Biochemist: What stands out at this site is a loop phenylalanine followed directly by a lysine, a greasy ring beside a positive charge. The target is a RidA family protein from a Chloroflexota bacterium, and the binder is an antibody Fv. Numbering runs sequentially along each chain.
Target sequence: MPKKAINPDGLFKANFYSQGVRAGNTVFIAGQVGAVAAGTVAGGGNDFKAEAKQAMENIRKVVETAGGKMSDVVRLTCFMTDMGLGKDLYPAIEAAFPGVKPAVTAIVVKSLGSLTYKVEIEGTAVIE
Starting antibody, heavy then light variable domain: VH: QVQLVQSGAEVKKPGSSVKVSCKASGGISHFNILSWVRQAPGQGLEWMGSILTFFGNKNYAQKFQGRVTITADESTSTAYMELSSLRSEDTAVYYCARIGGAGFDHWGQGTLVTVSS VL: DIQMTQSPSSVSASVGDRVTITCRASQGVGNFFNWYQQKPGKAPKLLIYAAKYLESGVPSRFSGSGSGTDFTLTISSLQPEDFATYYCQQVSTLFTFGQGTKVEIK

Predicted structure:
């Protein structure tokens, strides 16, 4: 099964991983934090709604660059740094997927790749 | 508490290179991005380049592409900026600064580099 | 390349004055925008981040506003320690500083 690396313009480009990988009709979306390509966090760590919205926008960029759309996303796994963030995270997911309900796991972790990140979201899309 | 301590002032001849160090007391892996910014006498701030400290990725301002090299050594908690082919207009104070997510919220004390014949 | 243009280049003002500094980006930067204060011989100090949030320890007389391309820093009542140079910065696409605005005592 051929594999294609997906690295959208406007997202961070890493030395050792791709932002997504498309294998056939399946897109694996690497964990997306609420930052732009410059590495700066939306809301500067003081506006979690902006941070969550940016993470969802980054997922959209990966899936659209892979040839899909947000309605093709079937799975999200969400990592938060505090349980109280769920009250803002879940509405951000709902807003990003109107009328479509992906399978969602959300858990609290001790930390993410930087102390300023409060959420990281990975996903899977199936394009047909 | 993060502190950024830079190497001392340097005097260089045109055509040579300078390498400025920046030691982070809390370790460089605690930063998201470490950046270099210079300021010529009486002039404004000029971003030169950055390293994403965990991933090692680098970005350089187009003006300095090909002359600047930014590196980091996690074992010594030190970042470096090397500027080659120095000219008199490269005389400036060179700052290292970190971005934890908001902006350049921690700055080194600055390193004066004087380029004169 | 995003260019950041500050206005004015300098301001002569008295203690107690309201001071307004503007910054225009050559293209939209959302709220990925900061203000810095720099005093002579010192490193810059982050003042405002994400267009409107005050950095810890920054007095409430400082405020930031705007989004997209047009941003404003306001000092509601200028104090002696506020005489400095102020820089705007975009952080959306890499990093670009404005040219600076010097606030001088009249």
């Amino acid at each position: 099964m051929p594999k294609k690396a997906i690295n959208p313009d406007g997202l961070f480009k890493a030395n050792f991983y791709s932002q997504g990988v498309r294998a056939g009709n399946t897109v694996f979306i690497a964990g997306q934090v609420g930052a732009v390509a410059a590495g700066t966090v939306a809301g500067g760590g003081n506006d979690f709604k902006a941070e969550a919205k940016q993470a969802m926008e980054n997922i959209r960029k990966v899936v659209e660059t892979a040839g899909g759309k947000m309605s093709d996303v079937v799975r999200l796994t969400c990592f938060m740094t505090d349980m109280g963030l769920g009250k803002d995270l879940y509405p951000a997911i709902e807003a990003a997927f109107p009328g479509v309900k992906p399978a969602v796991t959300a858990i609290v972790v001790k930390s993410l790749g930087s102390l300023t990140y409060k959420v990281e979201i990975e996903g899977t899309a199936v394009i047909e | 508490q993060v502190q950024l301590v830079q190497s001392g002032a340097e005097v260089k001849k045109p055509g040579s290179s300078v390498k400025v160090s920046c030691k982070a007391s809390g370790g460089i892996s605690h930063f998201n991005i470490l950046s270099w910014v210079r300021q010529a006498p009486g002039q404004g701030l000029e971003w030169m380049g950055s390293i994403l400290t965990f991933f090692g990725n680098k970005n350089y301002a187009q003006k300095f592409q090909g002359r600047v090299t930014i590196t980091a050594d996690e074992s010594t908690s030190t970042a470096y900026m090397e500027l080659s082919s120095l000219r008199s207009e490269d005389t400036a104070v060179y700052y290292c600064a970190r971005i934890g997510g908001a902006g350049f919220d921690h700055w080194g004390q600055g390193t004066l580099v004087t380029v004169s014949s | 390349d995003i260019q950041m243009t500050q206005s004015p280049s300098s301001v002569s003002a008295s203690v107690g004055d309201r001071v307004t500094i503007t910054c225009r980006a050559s293209q939209g930067v959302g709220n990925f925008f900061n203000w810095y204060q720099q005093k002579p011989g010192k490193a810059p100090k982050l003042l405002i981040y994400a267009a409107k949030y005050l950095e810890s320890g920054v007095p409430s007389r400082f405020s930031g506003s705007g989004s997209g391309t047009d941003f404003t820093l306001t000092i509601s009542s200028l104090q002696p320690e506020d005489f400095a140079t102020y820089y705007c910065q975009q952080v959306s696409t890499l990093f670009t500083f404005g040219q600076g605005t010097k606030v001088e005592i009249k």
How does it sit, and how firm is the evidence?

Structural biologist: The pair you describe is the target's Phe12 and Lys13. Heavy Phe55 and Asn57 work that loop, out to Phe16. The third heavy CDR runs along Thr40 and Val41, and the light chain covers Val36 to Asp47. It is all computed: a model generated the interfaces, and binding effects were predicted by scoring them, not by measurement.

Biochemist: Start with heavy G100S plus light L94W. Heavy Gly100 gives a backbone H-bond to the target's Thr116, while light Leu94 only grazes its Ala38. How would the pair change the binder's engagement with the target?

Structural biologist: It is predicted to strengthen engagement, so this mutant becomes the parent. Ser100 now makes only slight contact with Thr116, while Trp94 lies against Ala38. The larger apolar surface of Trp may help, but the pair doesn't show which swap matters.

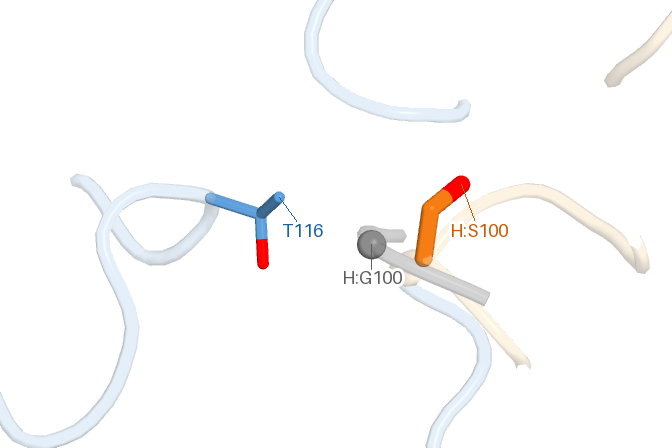
Heavy G100S near the target's Thr116, with the old side chain in gray, the new one in orange and the target's residues in blue. Each close-up shows one of several predicted models, with close polar atoms joined by dashes; some don't hold up in repeat predictions, and the text doesn't count them.

Biochemist: Next, heavy F55Y plus light A50E. Heavy Phe55 packs against the target's Phe16 and its backbone bonds to Asn15; light Ala50 rests on Gly43. I'm tempted to drop this mutant from the panel. Would that mean missing a better binder?

Structural biologist: No, drop it; binding is predicted to decline sharply, and the parent stands. Glu50 does gain an H-bond to the backbone of Gly43, but Tyr55 has no lasting contact with the target. Light Phe32, light Tyr53 and heavy Ala102 each lose a contact too. Losing the Phe55 anchor probably costs more than Glu50 returns, though the two swaps came together.

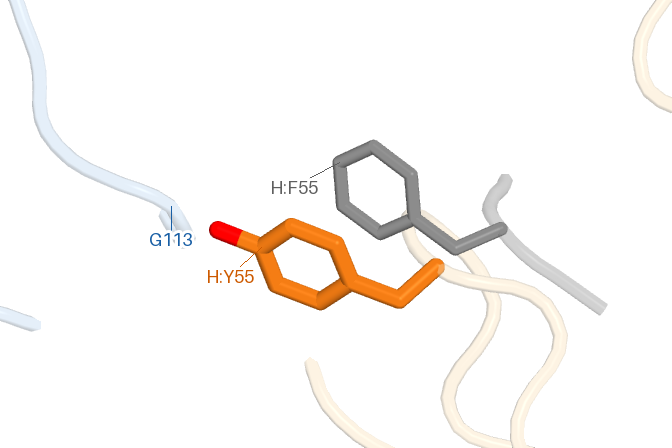
Heavy F55Y, with the old binder laid onto the new pose and the target's Gly113 drawn.

Biochemist: Two light-chain swaps now, F32W plus Y49Q. Phe32 covers the target's Val36, Thr40 and Ala42. Tyr49 packs on Gly44 and H-bonds to Asn46. If we make both, do we lose affinity?

Structural biologist: No, predicted affinity is about the same, and the parent is unchanged. Trp32 keeps Val36 and Ala42 and trades Thr40 for Gln54. Gln49 stays on Gly44 but gives up the H-bond. One aromatic ring replacing another probably keeps that patch covered.

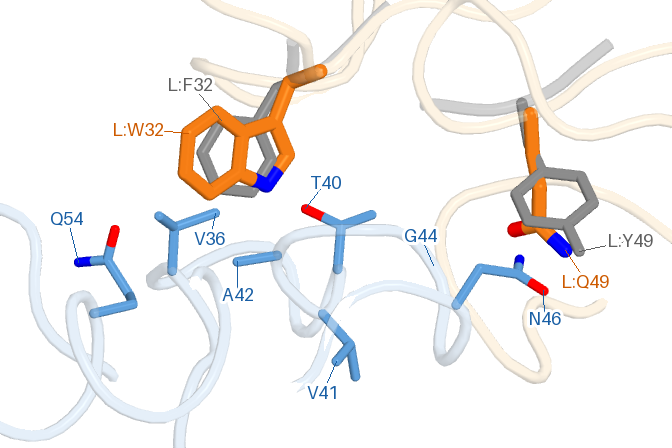
Light F32W and light Y49Q, with the target's Val36, Thr40, Val41, Ala42, Gly44, Asn46 and Gln54 drawn.

Biochemist: Then heavy S100N plus light S92T. Both serines sit at the edge, one by the target's Thr116 and the other by Val36. Is binding lost with this mutant?

Structural biologist: No, it's predicted to be preserved at about the parent's level, so the parent carries on. Yet there are new contacts: Asn100 makes a backbone H-bond to Thr116, and Thr92 pairs backbone to backbone with Ala38. The contacts don't explain why these bring no benefit.

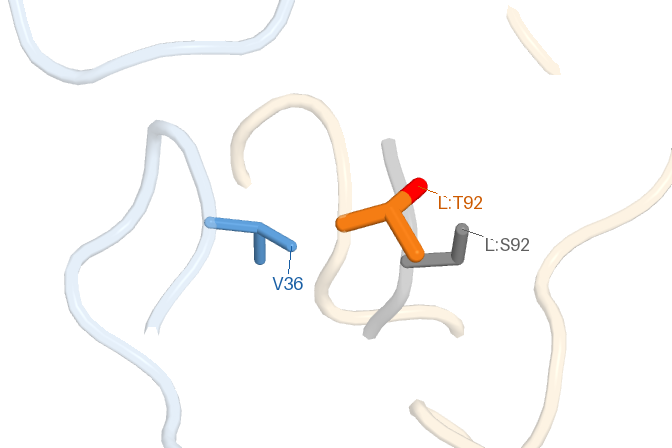
Light S92T, with the target's Val36 drawn.

Biochemist: Heavy I99V plus heavy G101A. Ile99 lightly touches the target's Ala38 and Thr40, and Gly101 pairs backbone to backbone with Val41. A gain or a loss for binding, in your view?

Structural biologist: Seemingly neither; the prediction is a wash, and the parent stays. Val99 touches the same two residues just as lightly. Ala101 keeps the backbone pairing, and its methyl now packs on Val41 and Thr116. Both swaps are small and apolar, which probably explains how little changes.

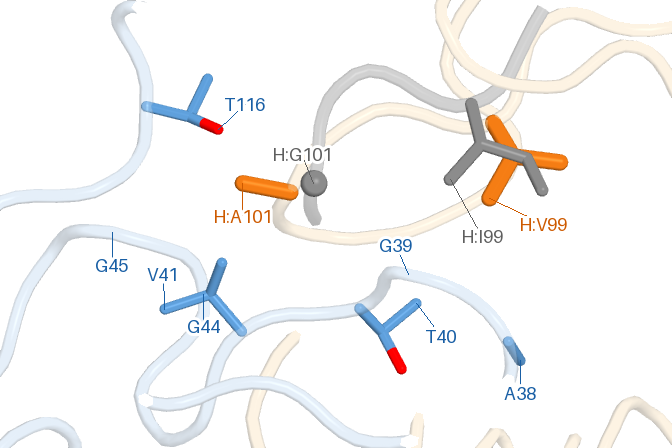
Heavy G101A and heavy I99V, with the target's Ala38, Gly39, Thr40, Val41, Gly44, Gly45 and Thr116 drawn.

Biochemist: Keep heavy G101A, leave Ile99 alone, and add light S92R. Gly101 has that backbone pairing with the target's Val41, and Ser92 just brushes Val36. How is the favourability of binding affected?

Structural biologist: It is predicted to go up, and this mutant is the new parent. Ala101 again adds packing on Val41 and Thr116. Arg92 ends up close to the target's Lys61, positive near positive, so that contact doesn't account for the gain. Ala101 may contribute, but it brought no gain alongside I99V, so the credit stays open.

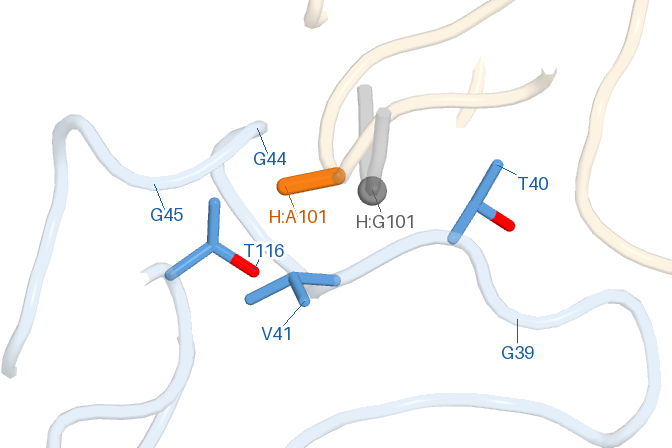
Heavy G101A, with the target's Gly39, Thr40, Val41, Gly44, Gly45 and Thr116 drawn.

Biochemist: Heavy L52F plus light A50G. Leu52 packs on the target's Phe12, and Ala50 on Gly43. How would this mutant change engagement?

Structural biologist: It is predicted to leave engagement about unchanged, so the parent holds. Phe52 still packs on Phe12, whereas Gly50 has little hold on Gly43. Light Asn31 picks up an H-bond to Gly43's backbone, and light Trp94 reaches Ala37. Phe12 probably accepts either apolar side chain.

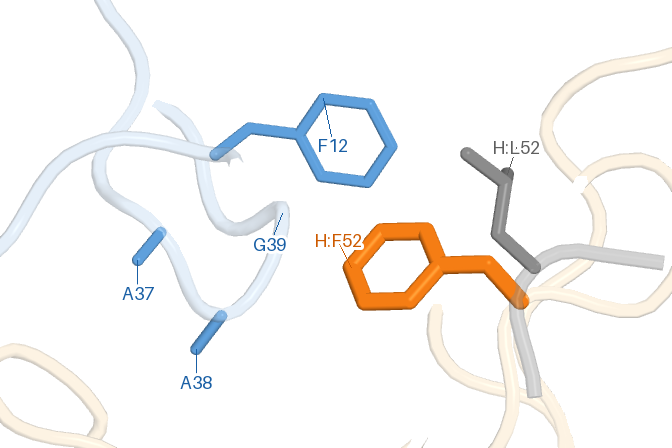
Heavy L52F, with the target's Phe12, Ala37, Ala38 and Gly39 drawn.

Biochemist: Heavy I99A plus light Y53D. In the current parent, Ile99 packs on the target's Thr40, and Tyr53 on Asn46. I could leave this mutant off the panel. Would we miss a better binder?

Structural biologist: No, leave it off; binding is predicted to be worse, and the parent remains. Ala99 loses its hold on the target, and Asp53 only skims Gly43. Heavy Ile33 gains Ala38, and heavy Asn57 an H-bond to Asn15's backbone, without making up the difference. Lost side-chain bulk at both positions is the likely reason, with the shares unknown.

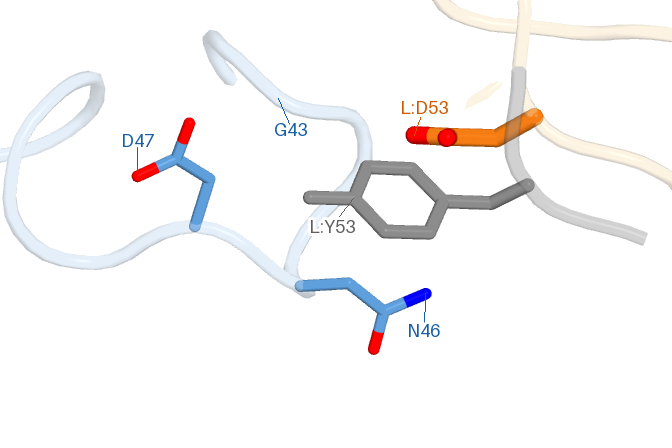
Light Y53D, with the target's Gly43, Asn46 and Asp47 drawn.

Biochemist: Heavy F31G plus light W94D. Phe31 packs on the target's Gly113, and Trp94 on Ala38. Do we lose affinity if we make both?

Structural biologist: No, predicted affinity is roughly kept, and the parent doesn't change. Gly31 and Asp94 hardly engage the target, but heavy Ile33 moves onto Gly39, light Arg92 onto Val36, and Ser100 recovers the backbone H-bond to Thr116. Those new contacts may offset the losses. It also weakens the case that Trp94 drove the earlier gain.

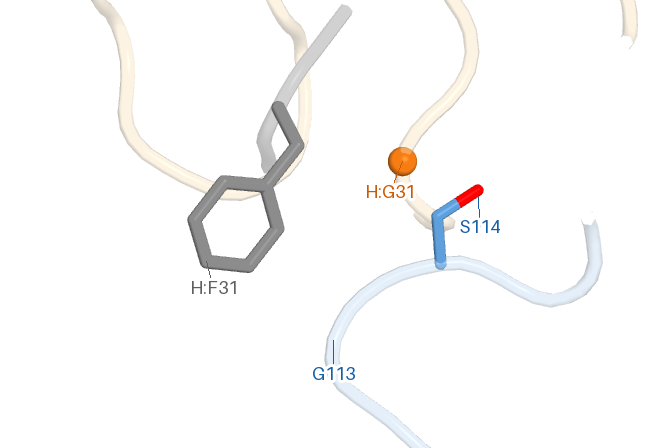
Heavy F31G, with the target's Gly113 and Ser114 drawn.

Biochemist: Heavy F55W plus light F32S. Phe55 has its packing on the target's Phe16 and its backbone H-bond to Asn15. Phe32 spans Val36, Thr40, Val41 and Ala42. Is binding lost?

Structural biologist: Yes, a large decline is predicted, and the parent stays. Trp55 still packs on Phe16, but the backbone H-bond is gone, as is heavy Asn57's H-bond to Asn15. Ser32 keeps only Val36. Arg92 gains an H-bond to Gln54. A small polar serine probably can't cover what the phenyl ring did, but Trp55 may share the blame.

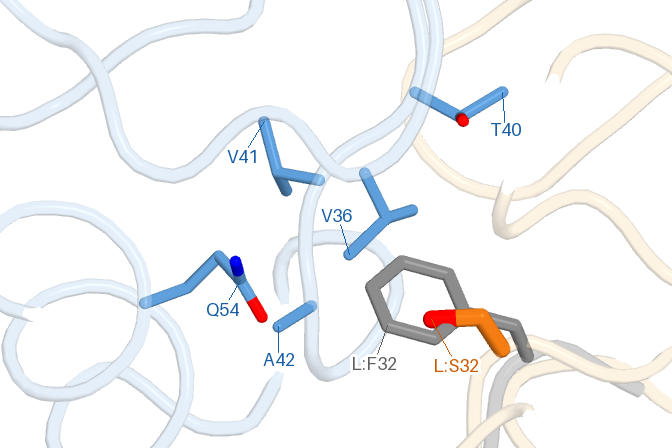
Light F32S, with the target's Val36, Thr40, Val41, Ala42 and Gln54 drawn.

Biochemist: Heavy I99L plus light Y49P. Ile99 packs on the target's Thr40; Tyr49 packs on Gly44 and Asn46 and H-bonds to Asn46. Is that a gain or a loss?

Structural biologist: Seemingly a gain, by the prediction, and this mutant takes over as the parent. Leu99 packs on Gly39 as well as Thr40, Ala101 now reaches Gly44, and Trp94 reaches Ala37. Pro49 has no lasting contact at all. The broader apolar contact of Leu99 is the likelier source, though the pair leaves that unproven.

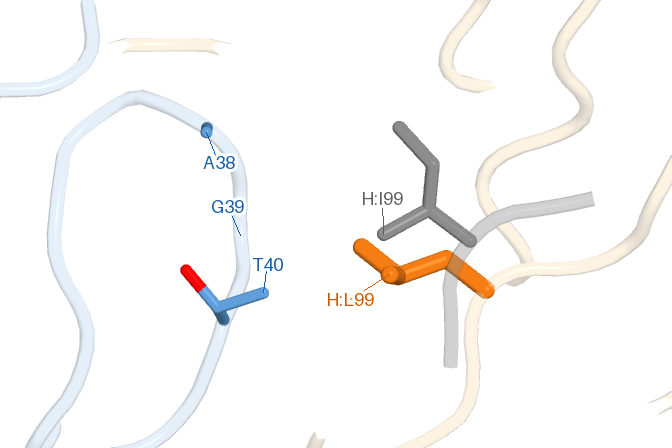
Heavy I99L, with the target's Ala38, Gly39 and Thr40 drawn.

Biochemist: Heavy N57R plus heavy A101D. Asn57 packs on the target's Phe12 and H-bonds to Asn15 and to Lys13's backbone. Ala101 pairs with Val41's backbone and packs on Val41, Gly44 and Thr116. What happens to the favourability of binding?

Structural biologist: It is predicted to go down, and by a lot; the parent stays. The contacts alone wouldn't suggest it: Arg57 keeps both H-bonds and adds packing on Lys13, and Asp101 keeps everything and adds an H-bond to Thr116. One likely cost is Arg57's positive charge against that of Lys13. Asp101's share can't be separated.

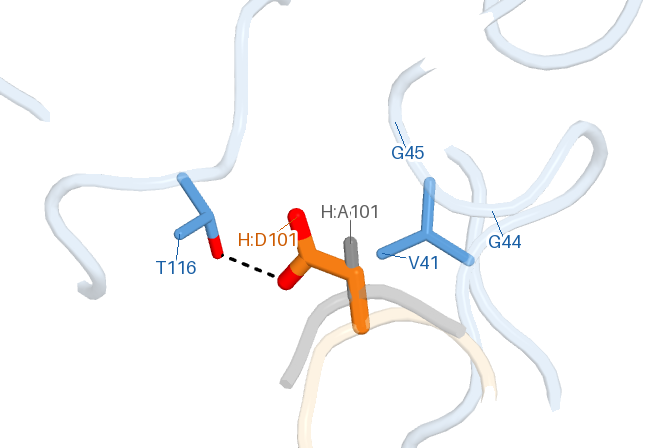
Heavy A101D, with the target's Val41, Gly44, Gly45 and Thr116 drawn.

Biochemist: Heavy F55H plus heavy S100V. Phe55 has the same two contacts as before, with the target's Phe16 and Asn15, and Ser100 just meets Thr116. How would engagement change?

Structural biologist: It is predicted to weaken, so the parent stays. His55 keeps both contacts, and Val100 sits as lightly as Ser100 did. Leu99 does lose Thr40. Histidine is more polar than phenylalanine and may suit Phe16 less well, but Val100 could also contribute.

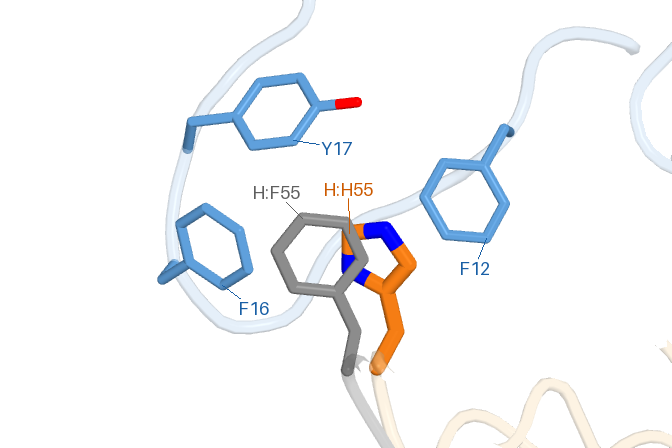
Heavy F55H, with the target's Phe12, Phe16 and Tyr17 drawn.

Biochemist: Heavy F31I plus light W94Y. Phe31 packs on the target's Gly113, and Trp94 on Ala37 and Ala38. Would dropping this mutant cost us a better binder?

Structural biologist: No, it is predicted to bind about the same, and the parent is kept. Ile31 loses Gly113, and Tyr94 holds Ala38 but not Ala37. Heavy Asn32 gains packing on Ser114 and an H-bond to Tyr117, which may balance the account.

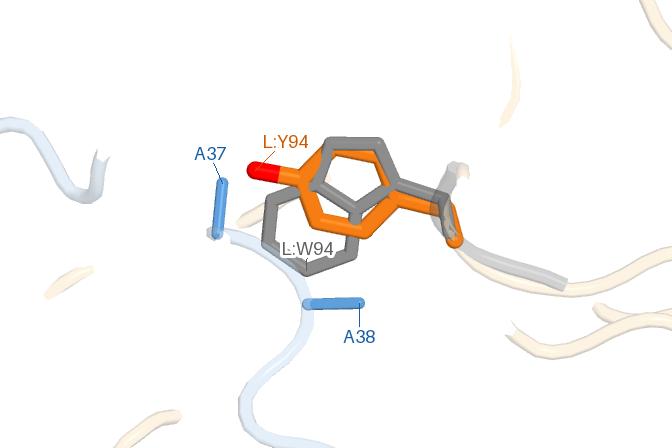
Light W94Y, with the target's Ala37 and Ala38 drawn.

Biochemist: Which design stands as the overall best?

Structural biologist: The mutant that brought in heavy I99L and light Y49P, which also carries heavy G100S and G101A and light L94W and S92R. It is predicted to bind far better than the starting antibody.
Best design, heavy then light variable domain: VH: QVQLVQSGAEVKKPGSSVKVSCKASGGISHFNILSWVRQAPGQGLEWMGSILTFFGNKNYAQKFQGRVTITADESTSTAYMELSSLRSEDTAVYYCARLSAAGFDHWGQGTLVTVSS VL: DIQMTQSPSSVSASVGDRVTITCRASQGVGNFFNWYQQKPGKAPKLLIPAAKYLESGVPSRFSGSGSGTDFTLTISSLQPEDFATYYCQQVRTWFTFGQGTKVEIK

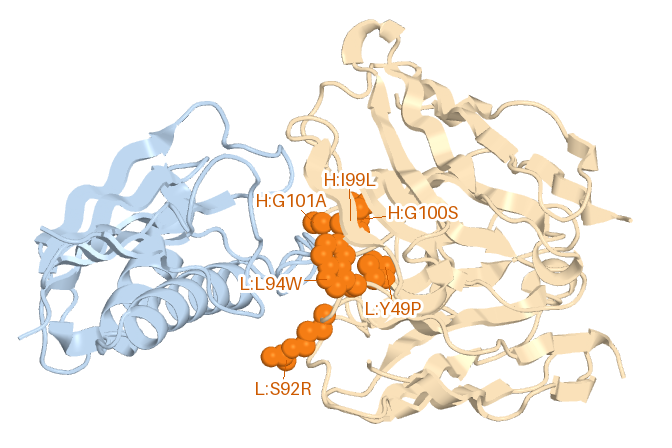
The whole final complex, target in pale blue and binder in pale orange, with the side chains that differ from the start as orange spheres.

Biochemist: So what does this target want from a binder?

Structural biologist: The predictions favor phenylalanine at heavy 55, against the target's Phe16 and Asn15: Tyr, Trp and His all appear in mutants that decline, each with a partner swap. At heavy 99, by Thr40, they favor a fuller apolar side chain: Leu came with a gain, Val was neutral, Ala came with a loss. Light 32 seems to need an aromatic ring over Val36 to Ala42, since Trp held and Ser came with a steep drop.

Small and uncharged looks safest at heavy 101, beside Val41, and at light 50, beside Gly43. Asn57 is worth keeping near Lys13, where added positive charge is a risk, and Tyr53 near Asn46. Heavy 31 and light 94 look tolerant, and light 49 can apparently give up its contacts. Avoid polar or shrunken replacements at the apolar anchors, and don't simply count contacts: several mutants gained H-bonds without any predicted benefit. Every one of these swaps was tried in a pair, so each lesson is a lead to test singly.